A leucine on one strand of the Gemmatimonas FHA domain-containing protein stood out in a binding site otherwise rich in glycines, alanines and polar side chains. This protein was the target, and the binder was a nanobody.

Target sequence: MVEGHALRFSVPAEGTLQFLPGRLEIGAGLDAGREIRFVRVDGPNGIEVTFGRAEGELYRHIQLRDKTVSRSHARLQWRDQVWYLQNLSHTNPVVHNGVEMAGDAVQPLADGDSLEMGEVLFTFRSR

Starting nanobody: EVQLVESGGGVVQPGGSLRLSCVASRIDVSRRVMAWYRQTPGNQRDWLATIMRRGSTSYADSVKGRFTVSRDNAKNTVYLQMNSLRPEDTALYYCRDFFSNYWGQGTLVTVSS

This is the structural model for those sequences.
Amino acid sequence: MVEGHALRFSVPAEGTLQFLPGRLEIGAGLDAGREIRFVRVDGPNGIEVTFGRAEGELYRHIQLRDKTVSRSHARLQWRDQVWYLQNLSHTNPVVHNGVEMAGDAVQPLADGDSLEMGEVLFTFRSR
Amino acid sequence: EVQLVESGGGVVQPGGSLRLSCVASRIDVSRRVMAWYRQTPGNQRDWLATIMRRGSTSYADSVKGRFTVSRDNAKNTVYLQMNSLRPEDTALYYCRDFFSNYWGQGTLVTVSS
């Protein structure tokens, strides 16, 4: 279902995954009660993780199967020790701390922030 | 300013039931995403249940099937009906206005023989 459950990322030998600070606790939707942690995977545009109903690359994309989530809904980018949230959904914009994000707006995340993507709710924790 | 006041906690035997209430002032719970959490000493608050603006509900696996969140818009109150209580349900229970991050002071539930 939601592929952000990182229980089996670590390998006992070399190639151990490196987690970045921060996590999202899911408080509503099909995966309520689960949490998402972020693995450091460098890419051509730096470190980013996308969210949406569409399929995507392991560790670089979190698939949310809830029907109210857009195929491409949101992006988090890690830079300057901060996660930056960007809305990608025209039809059902991300709600950040109770405020619908305009267009392609970008906002930094802070500990305790609330996110809504369709009927899926998240609380961001910086640790 | 917003206030959330939880009540209905108490001491109950295993298998028993309690109904917690969260009375809100200065917000309209019918227009809010409201949630219940619980906390044991030395631990972070655990999410238990959410009721969305349109009335859909979500539950943590540990309480699914035993707890029910609901609200009475006329009384501006959110409820947590707790059935089949277990000793591990002993905790301080909090109500939360999810997006504004307002919390109540909590109500204590003790489940013991």

Nothing was measured in a lab: every structure was computed, and every outcome was judged from the predicted interface. Numbering runs sequentially along each chain and follows no antibody scheme.

In the starting model, the binder's V33, M52 and F98 gathered around that leucine, the target's L121. The binder's W47 rested on the target's G27, A32 and G33. Each variant was compared with the parent sequence, meaning the best design up to that point.

## Variant 1: position 52

The takeaway for M to I at position 52, in CDR2, was that predicted binding deteriorated. M52 had lain against the target's E119 and L121, whereas isoleucine gave no reliable pose. A shorter, branched side chain may have lacked methionine's reach and flexibility.

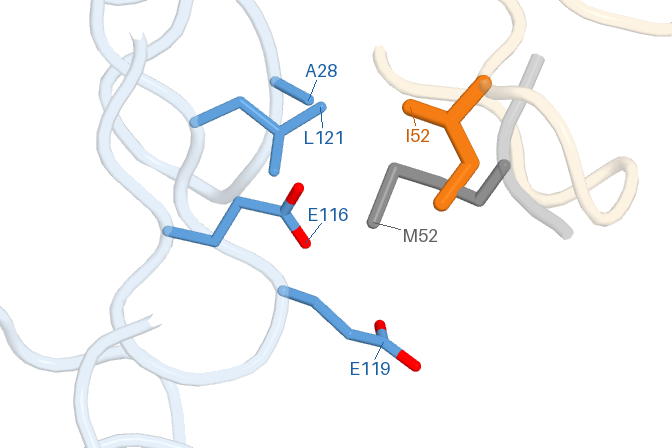
M to I at position 52 beside the target's A28, E116, E119 and L121, with the old side chain gray, the new one orange and target residues blue. In every panel, a dashed line is a polar contact in that particular model; the text follows the consensus of the predictions, so the two can differ.

## Variant 2: position 50

With T to Q introduced at position 50, in CDR2, the predicted affinity fell. T50 had hydrogen bonded to the backbone of the target's G27. The variant could not be placed confidently, perhaps because glutamine was too long for such a close approach.

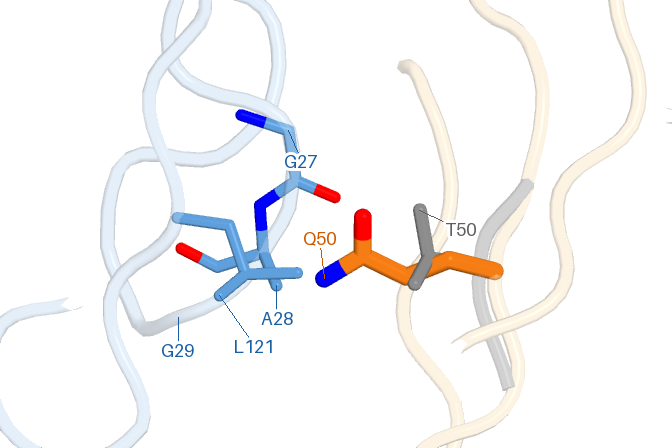
T to Q at position 50, laid onto the parent's pose, with the target's G27, A28, G29 and L121.

## Variant 3: position 50

For the T to S variant at position 50, modelled binding weakened. Serine retained a hydroxyl that could in principle reach the target's G27, yet no dependable pose emerged. Threonine's methyl group may have helped fill space or orient that hydroxyl.

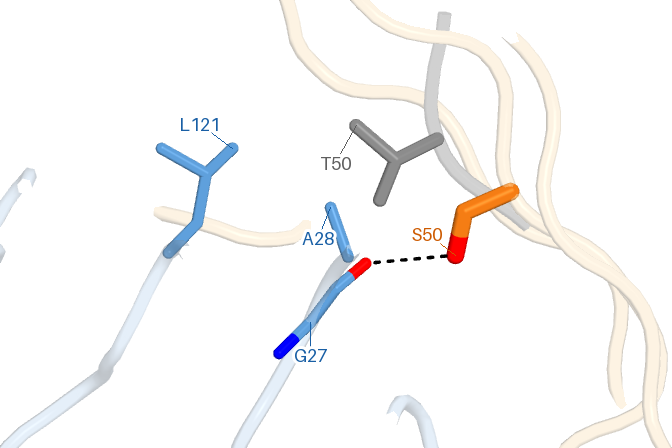
T to S at position 50, near the target's G27, A28 and L121.

## Variant 4: position 98

The verdict on F to I at position 98, in CDR3, was that predicted binding improved. F98 had touched the target's S114, L121 and F122, and its backbone had hydrogen bonded to S114. I98 kept only L121. The binder also lost hydrogen bonds from Q44 to the target's R23 and from R96 to T123, and F99 left S114.

In exchange, the binder's M52 gained the target's A28 and E116, and S56 formed a hydrogen bond to E119. The smaller side chain may have let CDR2 settle more closely. I98 joined the parent sequence.

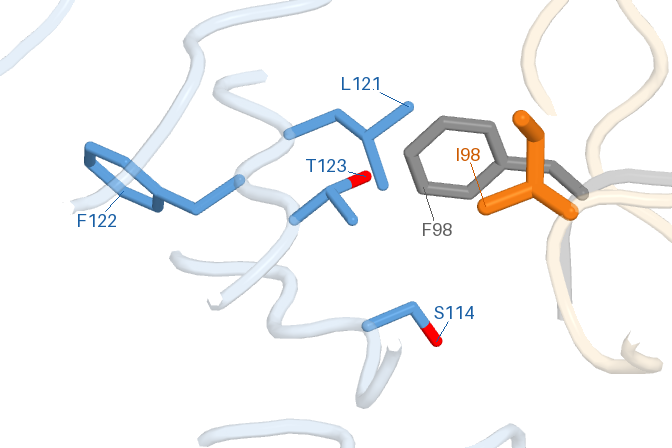
F to I at position 98, with the target's S114, L121, F122 and T123.

## Variant 5: position 50

With T to V introduced at position 50, the computed affinity fell sharply. In this parent, T50 both bonded to the target's G27 and touched A28. Valine has nearly the same shape but no hydroxyl, and it yielded no trustworthy pose, suggesting that the hydrogen bond mattered.

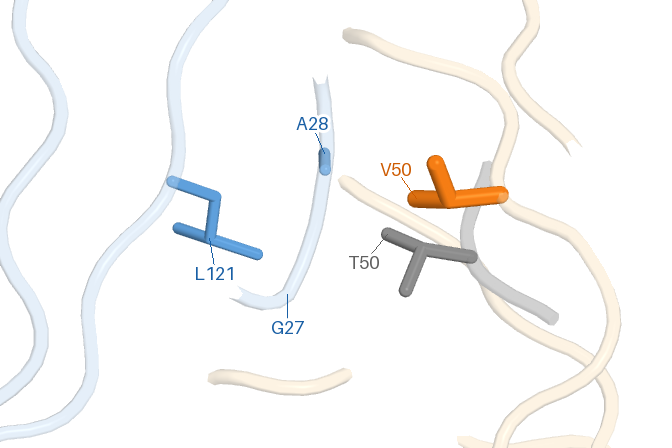
T to V at position 50, beside the target's G27, A28 and L121.

## Variant 6: position 50

For the T to I variant at position 50, binding was predicted to be far weaker. The model again found no convincing arrangement. Isoleucine could not hydrogen bond to the target's G27 through its side chain, and its extra bulk evidently did not compensate.

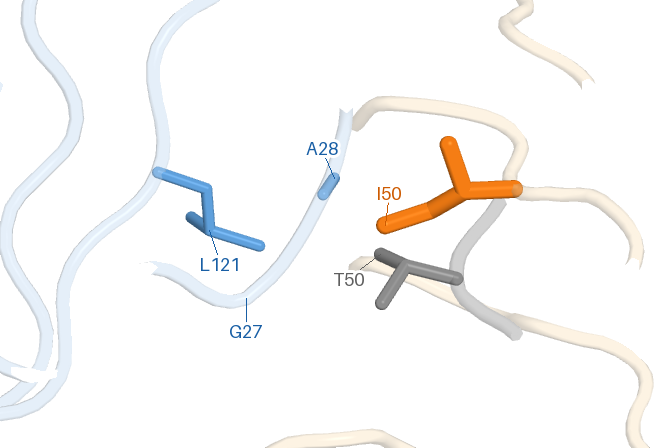
T to I at position 50, with the target's G27, A28 and L121.

## Variant 7: position 99

The result of F to Y at position 99, in CDR3, was that predicted binding improved greatly. The ring still lay against the target's N97, G98 and E116, and it added a hydrogen bond to E116. A hydroxyl beside a carboxylate was the likely source of the gain. Elsewhere, the binder's R96 bonded to the backbone of the target's G112, while T50 lost touch with A28. Y99 was carried forward.

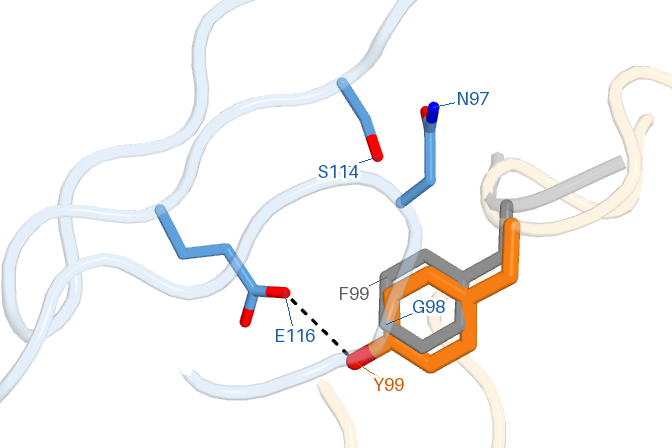
F to Y at position 99, with the target's N97, G98, S114 and E116.

## Variant 8: position 52

With M to W introduced at position 52, the predicted affinity dropped steeply. Methionine had spanned the target's A28, E116, E119 and L121, but tryptophan kept only E119 and L121, and the binder shifted. Its T50 lost the bond to the target's G27, and W47 slid from G27 and G33 onto A28.

New contacts from the binder's Y37 to the G27 backbone and from V33 to L121 did not make up the loss. The rigid ring probably could not follow the surface as methionine had.

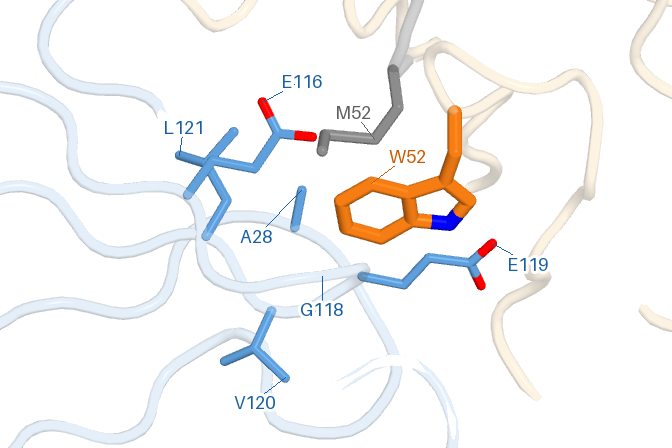
M to W at position 52, among the target's A28, E116, G118, E119, V120 and L121.

## Variant 9: position 54

For the R to Q variant at position 54, in CDR2, predicted binding stayed about the same. R54 had only grazed the target's E119, and glutamine made no lasting contact. The binder's M52 and S56 also let go of E119, suggesting that this glutamate contributed little. The parent sequence was retained.

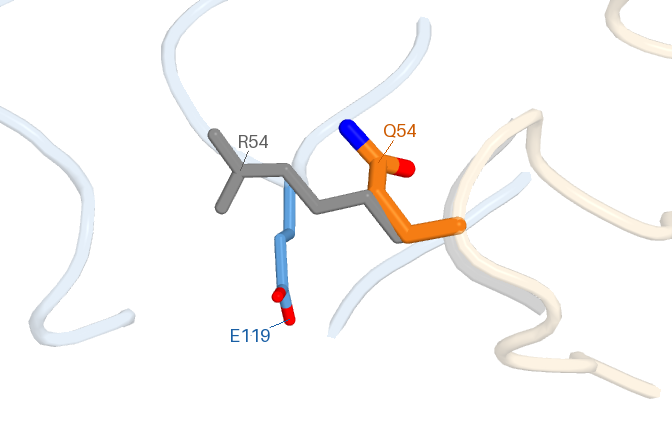
R to Q at position 54, near the target's E119.

## Variant 10: positions 50 and 98

The takeaway for T to L at position 50 together with I to F at position 98 was that predicted binding deteriorated badly. The parent's contacts, T50 with the target's G27 and I98 with L121, gave way to an uncertain pose. Both mutations ran against earlier trends, but their shares could not be separated.

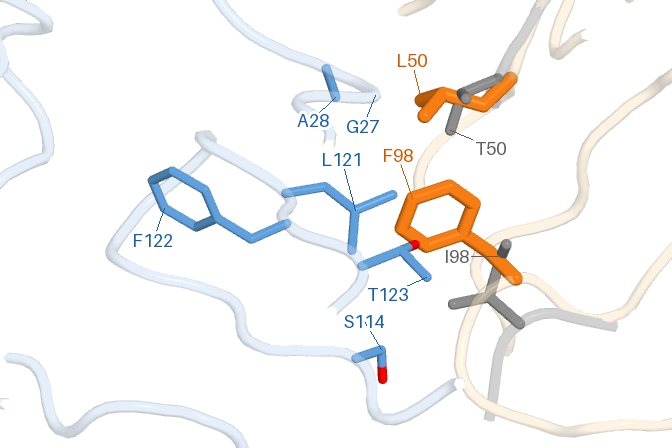
T to L at position 50 and I to F at position 98, laid onto the parent's pose, with the target's G27, A28, S114, L121, F122 and T123.

## Variant 11: positions 52 and 54

With M to F at position 52 and R to N at position 54 introduced, the modelled affinity fell a long way. No reliable pose remained. Losing methionine's broad contact around the target's L121 was the likelier cause, since position 54 had tolerated glutamine, though neither mutation was tested alone.

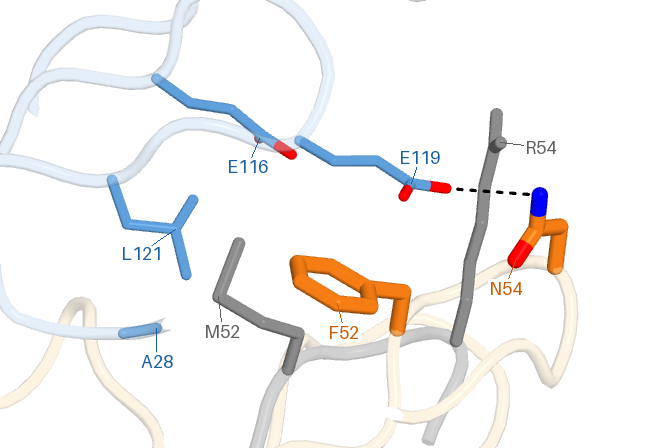
M to F at position 52 and R to N at position 54, with the target's A28, E116, E119 and L121.

## Variant 12: position 53

For the R to Y variant at position 53, in CDR2, binding was expected to be much weaker. R53 had formed a salt bridge with the target's E116, which tyrosine merely brushed. The binder's M52 also lost the target's E119 and L121, and R96 lost its bond to G112. The charge pair appeared to steady the surrounding interface.

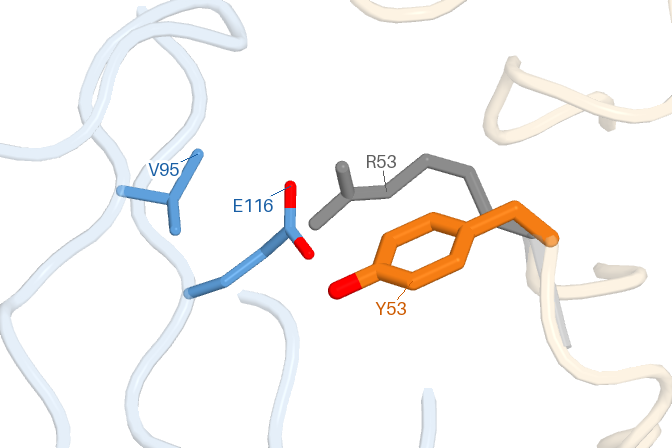
R to Y at position 53, with the target's V95 and E116.

## Variant 13: position 99

The verdict on Y to Q at position 99 was that predicted binding deteriorated severely. Glutamine touched only the target's G98, giving up N97 and all contact with E116. The binder's R96 lost its bond to G112, although V33 gained L121. Polarity alone seemed insufficient without a ring to cover the surface and position the donor.

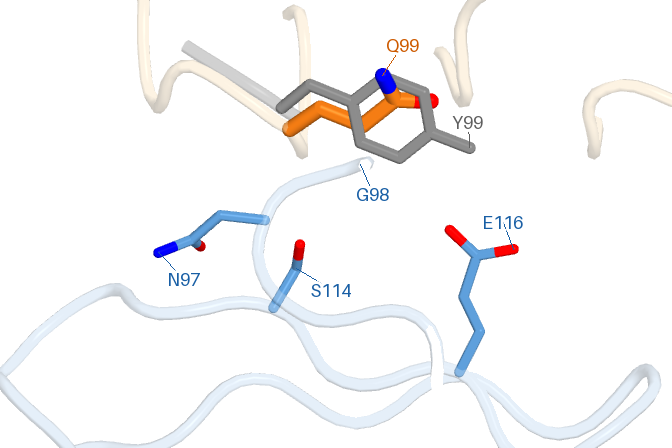
Y to Q at position 99, with the target's N97, G98, S114 and E116.

## Variant 14: position 58

With S to T introduced at position 58, in CDR2, the computed affinity declined. Serine had touched the target's A28 and hydrogen bonded to the G29 backbone. Threonine kept A28 and added A32 but lost the bond, possibly because its methyl group turned the hydroxyl away.

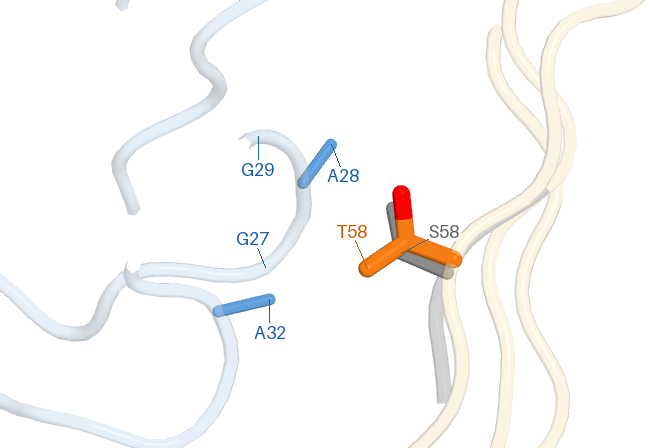
S to T at position 58, with the target's G27, A28, G29 and A32.

## Variant 15: positions 33 and 101

For the variant with V to P at position 33, in CDR1, and N to D at position 101, in CDR3, predicted binding improved. V33 had only skimmed the target's E116 and L121, whereas proline sat against L121. N101 had scarcely reached the target's G112, whereas aspartate rested on it and formed a salt bridge with R125.

The binder's R96 traded its bond to G112 for contact with T123. Closer packing and the new charge pair were both plausible contributors, and neither was isolated. Both mutations entered the parent sequence.

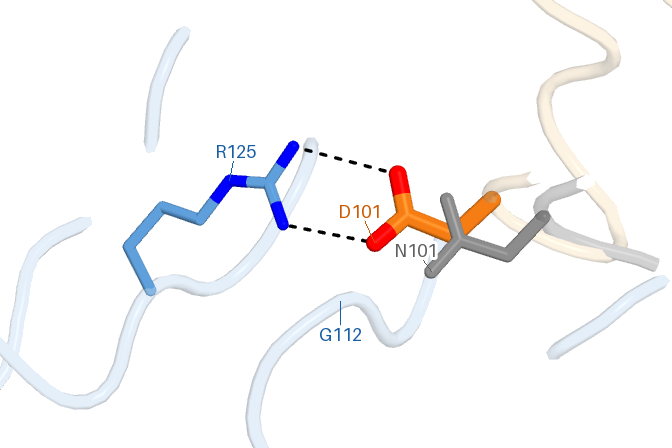
N to D at position 101, with the target's G112 and R125.

## Variant 16: position 99

The result of Y to F at position 99 was that predicted binding deteriorated. Phenylalanine stayed on the target's N97 and G98 but lost both the packing and the hydrogen bond with E116. This reversal supported the hydroxyl as the reason tyrosine was preferred.

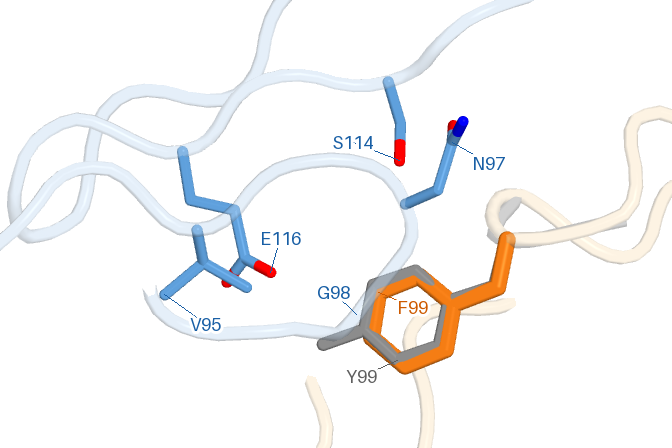
Y to F at position 99, with the target's V95, N97, G98, S114 and E116.

## What the predictions favored

Variant 15 was the best design, combining P33, I98, Y99 and D101. Its modelled interface was confident, and its predicted binding was far better than that of the starting nanobody.

Final nanobody: EVQLVESGGGVVQPGGSLRLSCVASRIDVSRRPMAWYRQTPGNQRDWLATIMRRGSTSYADSVKGRFTVSRDNAKNTVYLQMNSLRPEDTALYYCRDIYSDYWGQGTLVTVSS

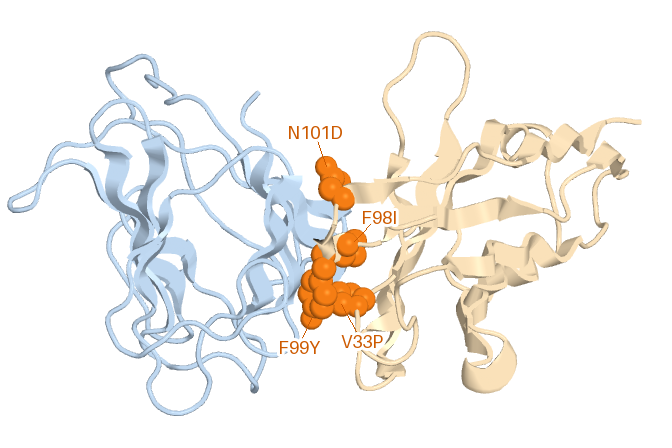
The whole final complex, with the target pale blue, the binder pale orange and side chains that differ from the start as orange spheres.

Around the target's L121, the predictions favored nonpolar binder side chains of modest size: flexible methionine at 52, isoleucine at 98 and proline at 33. At the target's E116, they favored a salt bridge from R53 and a hydrogen bond from Y99, whose ring also covered N97 and G98. The target's backbone at G27 and G29 suited small hydroxyl residues, specifically T50 and S58, with the untested W47 lying alongside.

The binder's D101 paired with the target's R125 and may have offset the like charge of the binder's nearby R96, although its benefit was seen only together with P33. Position 54 appeared tolerant. The predictions disfavored every replacement tried for T50 and M52, threonine at 58, phenylalanine at 98, and giving up the charge at 53 or the ring or hydroxyl at 99.